# Designing a minibinder against L-2,4-diaminobutyric acid acetyltransferase

The starting design is a 75-residue minibinder that lays a β-sheet against a bacterial L-2,4-diaminobutyric acid acetyltransferase. All structures and binding effects described here come from computation and have yet to be tested at the bench.

Target: MLQDESSYEKTSFQFKRPTAEDGYAVNQLIEASPPLDPNSVYCNILQSSHFAETSVCAKTGENLSGFISGYLIPTRPDTLFIWQVAVAEPARGNGLAIRMLHELLDRPACKDVRFVETTITPSNTASKKLFQKLANNLKTKIEVSDAFTKEKHFNGLHDTEQLYRIGPII

Starting binder: RKVRVYDLDDDPDTEISVEVWHDEDDGDVYVSVTFVYEDDGKTKKMIEVFEFDDDDDVTIDYYLEDGEVTAYVRR

The two are predicted to dock like this:
Amino acid sequence: MLQDESSYEKTSFQFKRPTAEDGYAVNQLIEASPPLDPNSVYCNILQSSHFAETSVCAKTGENLSGFISGYLIPTRPDTLFIWQVAVAEPARGNGLAIRMLHELLDRPACKDVRFVETTITPSNTASKKLFQKLANNLKTKIEVSDAFTKEKHFNGLHDTEQLYRIGPII
Amino acid sequence: RKVRVYDLDDDPDTEISVEVWHDEDDGDVYVSVTFVYEDDGKTKKMIEVFEFDDDDDVTIDYYLEDGEVTAYVRR
């Protein structure tokens, strides 16, 4: 038996809307996921409850294997903003992040989404490739601009976040 | 393997960069083409991403229309 076939067949994920009860597990996953900015447990509870319709978790049995928080931008409701993407170390190598993004875009809450936005620091190669792959899968393009700069917004304490605006999604 | 990019509109002020990368999760090869250009006095930066067989030479044509880049692989 080939080792790769066994590993592939054992990796099965259930994609679900989060609930407030998931918030602590989300907090632990985010804290274990550099370079993501850690949040309070309360922030992760709100992501898992108030923003549940535009967020997704991936579970393997009882374990949280992946999480994406997002929201429709209130002043631009055709735009889904992706806040955080995290994949647990044991679940890596399965394309889980791109799979969660597609699950999320297929939600009823996202039926009128024309653009996906996120912010990415220049050194975060994994996120850059994830969203470039998303744009390719959606047959669309990316506009890149500075969203929040190290000096103007972060007072020198955090690298610049570049806005990736993916769309239009037809 | 070569990646060639042609400007169909003779737009001489567009800056182009190309990155070829391999996605270990799906085993596919991608080409990301970044376009930097001026539109209404603002600098725009656009990325288009294409998936390829890594054995082939790649030719990409692009044009600007109404401040938007359109790019596609020549077949």

The binder's fourth strand pairs with a target strand, with backbone hydrogen bonds from binder K45 to target V144 and from binder I47 to target I142. Alongside, binder M46 and E48 meet target K141, as does the backbone of binder V69.

The sheet also covers a lysine-rich target helix. Binder E19 and W21 meet its K129, S32 and V49 its Q132, and D23, D26 and Y30 its K133. Binder D25 rests against a target loop at G93 and G95. Every change below is made to the binder.

## Trial 1: W21R, Y30F, K45Q

Combining W21R, Y30F and K45Q gives a large predicted loss against the starting design. In strand 2, arginine still lies against target K129 and gains a hydrogen bond to Q132, but it brings like charges together, and the binder's E19 salt bridge disappears. F30 only grazes target K133 and N136, where tyrosine sat snugly. Q45 preserves the backbone pairing, so the damage probably arises along the helix.

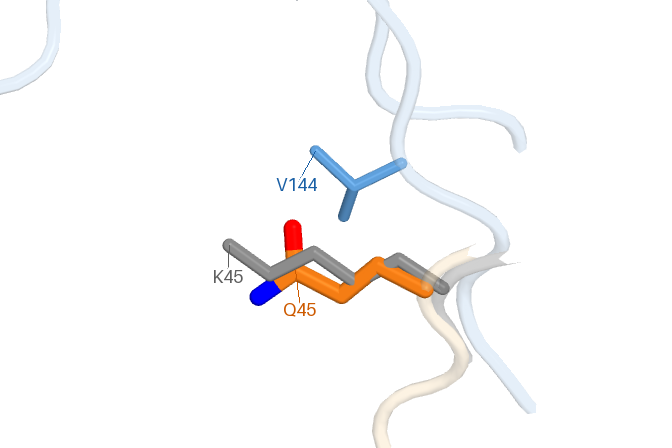
The K45Q change beside target V144, with the old side chain in gray, the new one in orange and target residues in blue. Dashes in these pictures mark polar contacts in a single prediction; the discussion ignores those that don't recur across predictions.

## Trial 2: E19Y, D26E, E68T

With E19Y, D26E and E68T, the variant scores below the starting design. Tyrosine cannot reproduce the salt bridge to target K129, whereas the longer E26 keeps its bridge to K133. T68 gives up a faint contact with target K141, which also loses its packing against binder E48 and its hydrogen bond to V69. Looser contact with K129 and K141 may explain the result.

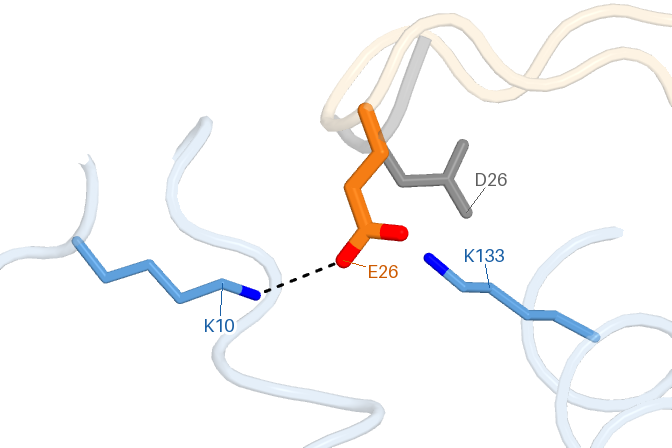
The D26E change with target K10 and K133.

## Trial 3: D23E, K44E, E48N

The predicted effect of D23E, K44E and E48N is strongly negative. No reliable binding arrangement emerges, so only the old contacts can guide interpretation. N48 lacks the charge that paired with target K141, E44 puts an acid near target E143, and E23 lengthens a side chain already fitted to target K133. Any of these could contribute.

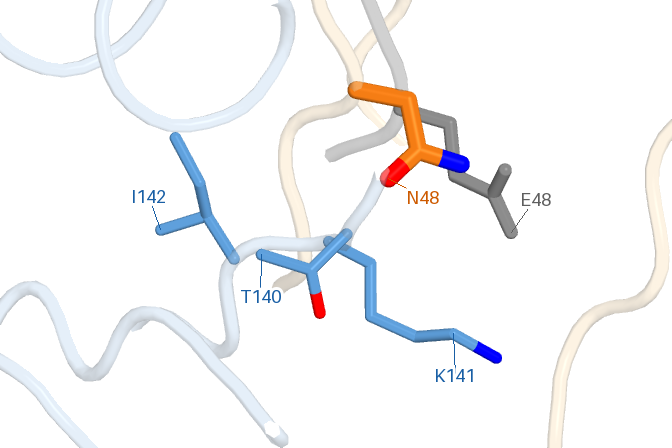
The E48N change, laid onto the earlier design's pose, with target T140, K141 and I142.

## Trial 4: E19K, Y30E, E68A

A variant carrying E19K, Y30E and E68A scores far below the starting design. Its position on the target is uncertain. E19K reverses the charge facing target K129, and Y30E removes the ring that covered target K133 and N136. Both seem likelier causes than E68A, which trims a residue at the fringe of target K141.

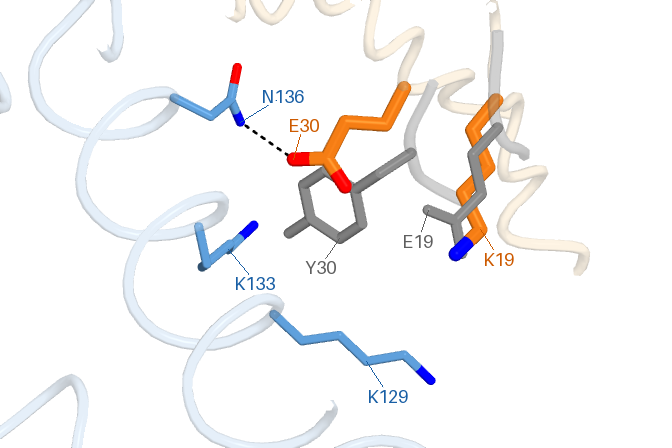
The Y30E and E19K changes with target K129, K133 and N136.

## Trial 5: S32F, M46W

Introducing S32F and M46W produces a large predicted loss. The small serine in strand 3 had hydrogen-bonded to target Q132, and the flexible methionine had stretched over target K141, I142 and E143. Rigid rings may crowd these sites, although the complex is too uncertain to show a clash.

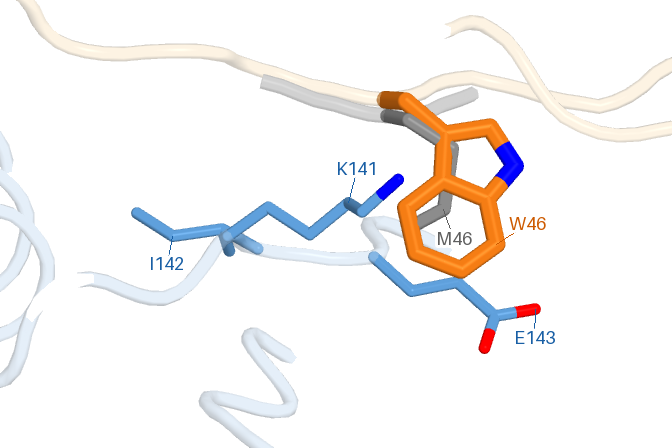
The M46W change with target K141, I142 and E143.

## Trial 6: K44R, M46V

The pair K44R and M46V yields a predicted gain over the starting design. Lysine only brushed target E143, whereas arginine forms a salt bridge with it. Valine no longer reaches target I142 but still sits against K141 and E143, and its branched side chain favors a strand conformation. Either change could be responsible, and both are carried forward.

In this new best design so far, binder E68 takes over from E48 in the salt bridge to target K141, and binder E19 has no lasting contact.

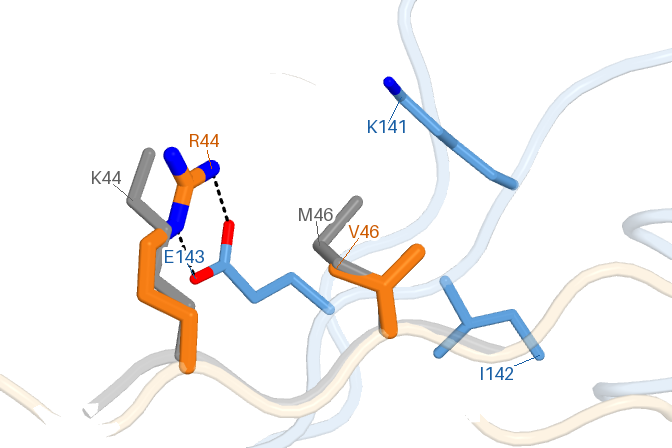
The M46V and K44R changes with target K141, I142 and E143.

## Trial 7: D25Y, S32M, V69H

With D25Y, S32M and V69H, the design scores far below the best design so far. Y25 touches target G93 but leaves G95. M32 lies against target Q132 without serine's hydrogen bond, and H69 loses the backbone hydrogen bond to target K141. Gains elsewhere, including a bond from binder W21 to Q132, evidently do not compensate.

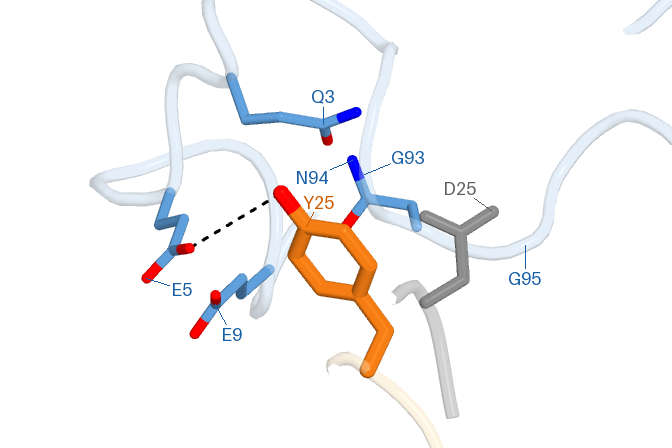
The D25Y change with target G93, N94 and G95 and nearby Q3, E5 and E9.

## Trial 8: D25I, D26E, F50R

For D25I, D26E and F50R, the predicted effect is negative. Isoleucine also loses touch with target G95. E26 gives up the salt bridge to target K133 for a glancing contact with target K10, while R50 remains marginal to N136. Since E26 kept its bridge in trial 2, the paired loop changes may be what loosens the hold on K133.

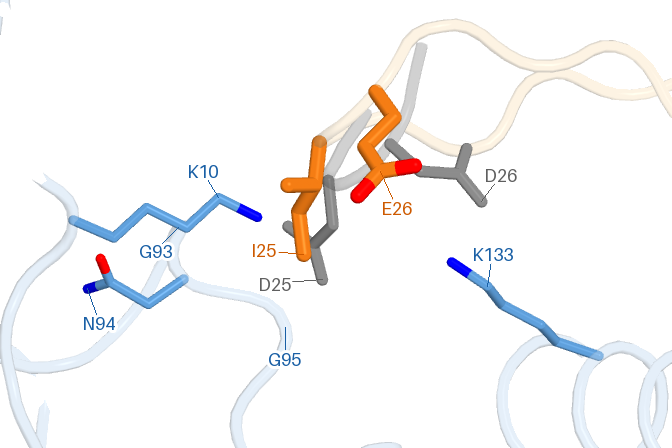
The D25I and D26E changes with target K10, G93, N94, G95 and K133.

## Trial 9: D9N, K45E

Making D9N and K45E leaves the prediction essentially unchanged, and neither is kept. Binder position 9 is a loop residue with no persistent target contact. E45 retains both the backbone hydrogen bond and the packing against target V144. Main-chain pairing needs no particular side-chain charge, which probably explains why the reversal is tolerated.

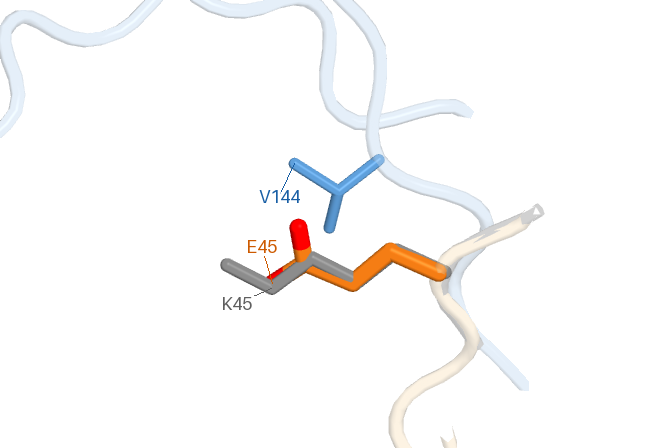
The K45E change with target V144.

## Trial 10: K45E, E51Q

When K45E is paired with E51Q, the variant scores about level with the best design so far, which stays in place. The strand pairing again survives. Q51 hydrogen-bonds to target N136, which glutamate only skimmed, but a bond at the edge of an interface competes with water and may add little.

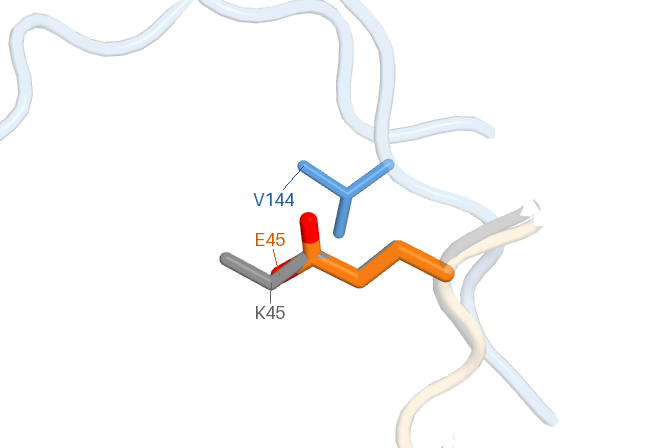
The K45E change alongside target V144.

## Trial 11: K45E, V49T, E51K

The combination of K45E, V49T and E51K is also neutral in the prediction and is not retained. E45 behaves as before. Threonine, close to valine in shape, keeps its place against target Q132 and N136 and adds a backbone hydrogen bond to N136, while K51 stays peripheral. The binder's E68 salt bridge is lost, perhaps offsetting the added contacts.

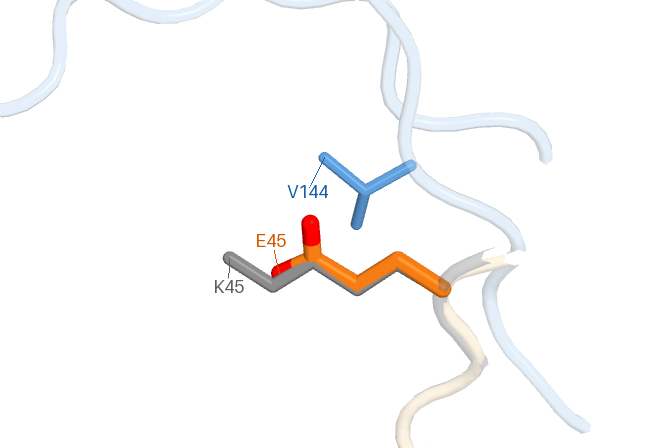
The K45E change next to target V144.

## Trial 12: V49Q, E51H, V69Q

Together, V49Q, E51H and V69Q bring a large predicted loss. Q49 makes the same kinds of contact as T49, H51 hardly reaches target N136, and Q69 keeps the backbone bond to target K141. Binder V46 loses touch with target E143 and the E68 salt bridge goes, but both also happened in neutral trials. The contacts do not explain this outcome, although replacing strand-favoring valines might unsettle the sheet.

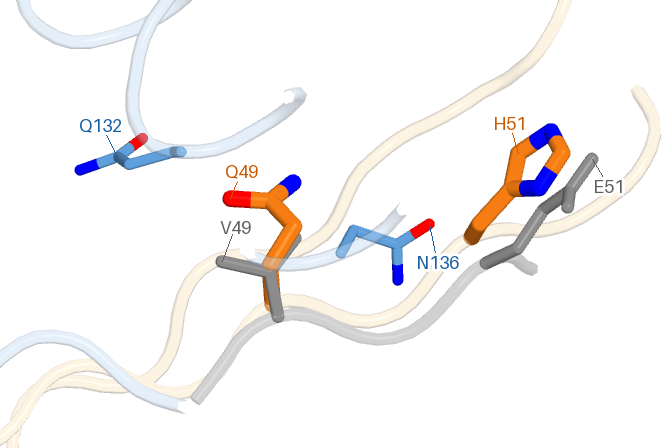
The V49Q and E51H changes with target Q132 and N136.

## Trial 13: Y30A, R44E, E68D

After Y30A, R44E and E68D, the design scores far below the best design so far. It cannot be placed on the target with confidence. Alanine removes the ring resting on target N136, and the shorter D68 may fall short of target K141. E44 would turn attraction to target E143 into repulsion, echoing trial 3.

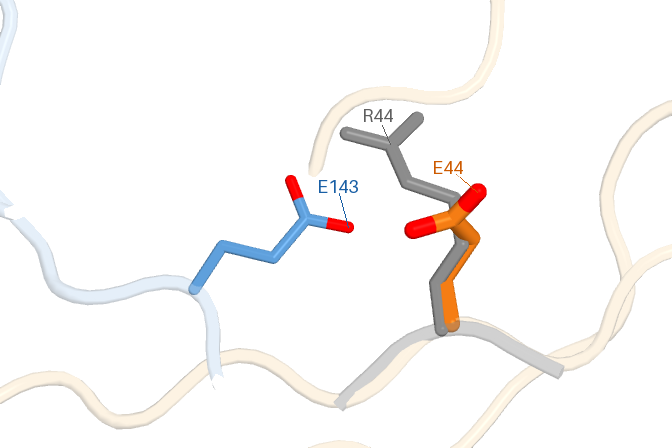
The R44E change, laid onto the earlier design's pose, with target E143.

## Trial 14: W21L, E68F

The predicted effect of W21L and E68F is strongly negative. Leucine still touches target K129, but offers less surface than tryptophan and has no side-chain hydrogen-bond donor. F68 abandons the salt bridge to target K141 without finding another partner. Packing thins along both helix and strand, so either change may be at fault.

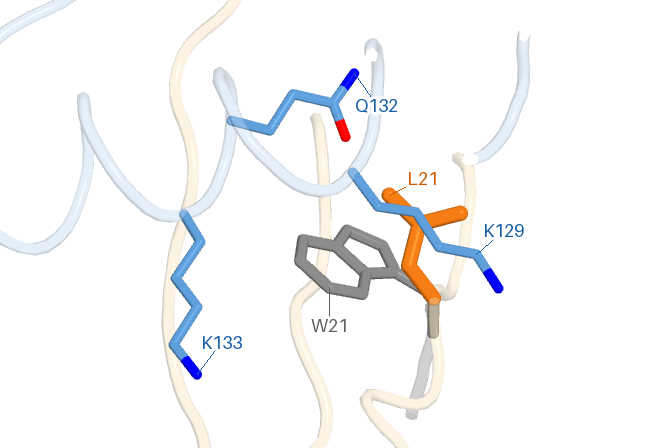
The W21L change with target K129, Q132 and K133.

## Trial 15: W21D, F50L

A large predicted loss follows W21D and F50L. Aspartate keeps contact with target K129 and even adds a salt bridge, while position 50 stays at the margin of target N136. Complementary charge seems a poor substitute for tryptophan's broad ring, though F50L could also affect the binder's own fold.

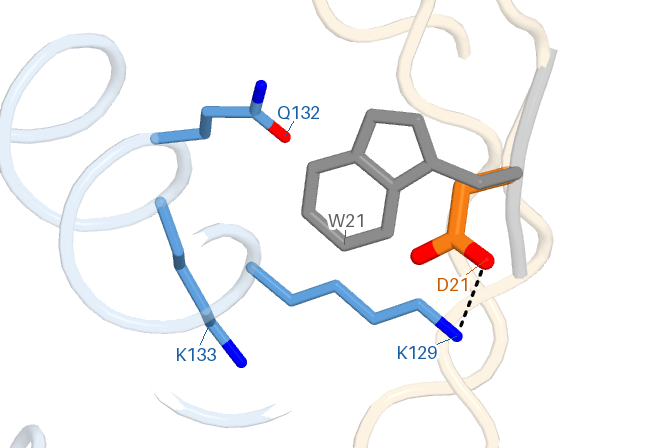
The W21D change with target K129, Q132 and K133.

## Trial 16: W21Q, V46Y

The variant with W21Q and V46Y scores far below the best design so far. Glutamine still meets target K129, and tyrosine touches target K141 and E143 as valine did. The pattern of contacts thus offers no explanation, but losing the ring at position 21 and adding bulk at 46 both recall earlier losses.

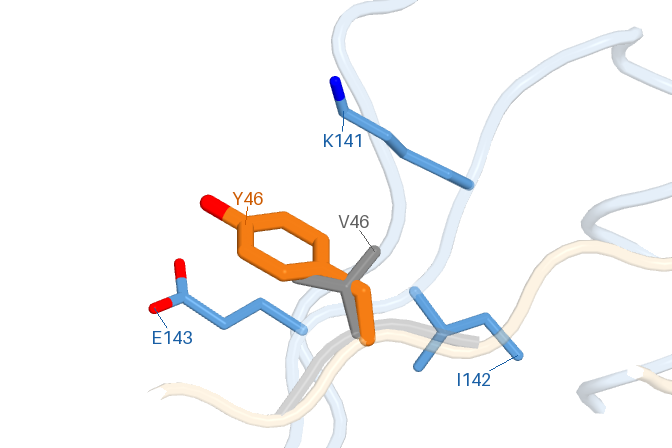
The V46Y change with target K141, I142 and E143.

## Trial 17: R1G, E19N, E48I

For R1G, E19N and E48I, the predicted effect is positive, and all three are carried forward. Positions 1 and 19 have no stable target contact before or after, and I48 touches target K141 more lightly than glutamate did. Elsewhere, binder W21 and E51 gain hydrogen bonds to target Q132 and N136, and binder Y30 shifts from N136 to K133. Similar contacts appeared in variants that scored lower, so the benefit may be indirect, perhaps from isoleucine steadying strand 4.

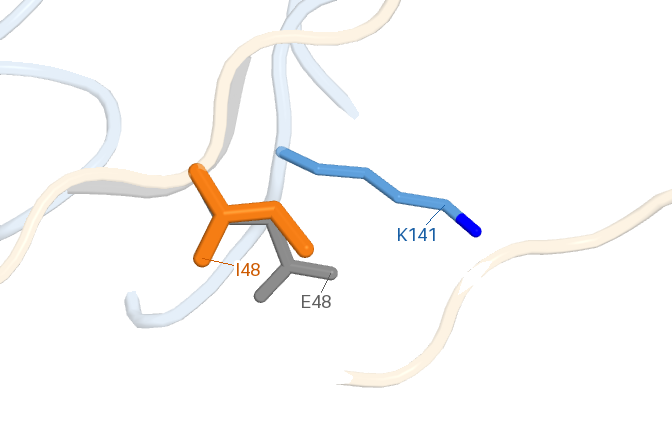
The E48I change with target K141.

## Trial 18: W21L, I47V

Applied to the new best design so far, W21L and I47V cause a large predicted loss. Tryptophan spanned target K129 and K133 and hydrogen-bonded to Q132, whereas leucine reaches only K129. The binder's S32 also loses its bond to Q132. V47 keeps the backbone pairing, but its shorter side chain rests on target I142 instead of V144. Both changes plausibly weaken the fit.

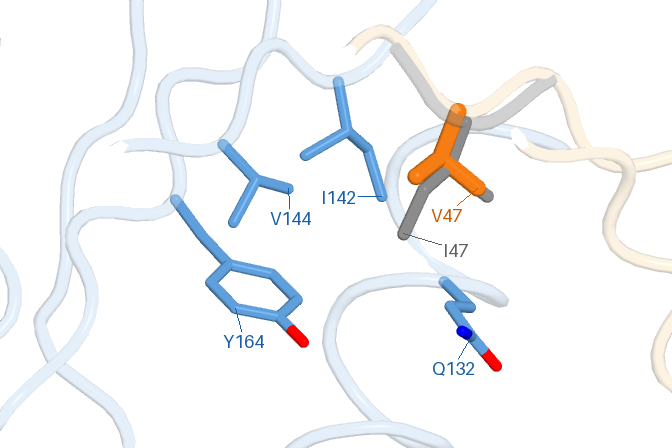
The I47V change with target Q132, I142, V144 and Y164.

## The final design

The best design overall comes from trial 17 and carries R1G, E19N, K44R, M46V and E48I. It scores far above the start, and its interface is predicted with confidence.

Final binder: GKVRVYDLDDDPDTEISVNVWHDEDDGDVYVSVTFVYEDDGKTRKVIIVFEFDDDDDVTIDYYLEDGEVTAYVRR

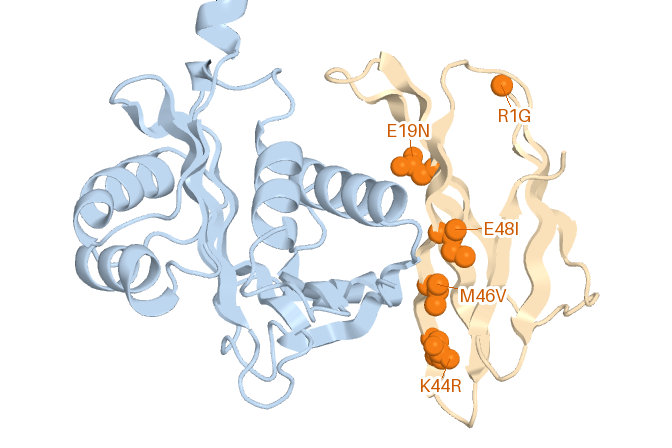
The final complex, with the target in pale blue, the binder in pale orange and side chains that differ from the start as orange spheres.

## What the target wants from a binder

The predictions favor a binder strand that pairs with target I142 and V144 through positions 45 and 47. Along it, they favor arginine at 44 facing target E143, and compact, branched side chains at 46 to 49, with isoleucine kept at 47. Positions 45 and 51 tolerate either charge. Target K141 is best met by binder E68 and the backbone of V69.

Against the target helix, the preferred binder residues are a broad tryptophan at 21, tyrosine at 30 and a small, hydrogen-bonding serine at 32. Aspartates at 23 and 26 complement target K133, and another at 25 fits the target's glycine-rich loop, hydrogen-bonding to the backbone of G95.

Because changes were tested in groups, individual roles remain inferences. The recurring predicted losses argue against replacing W21 or Y30, putting an acid at 44, adding bulk at 25, 32 or 46, or swapping V69 for a larger polar residue.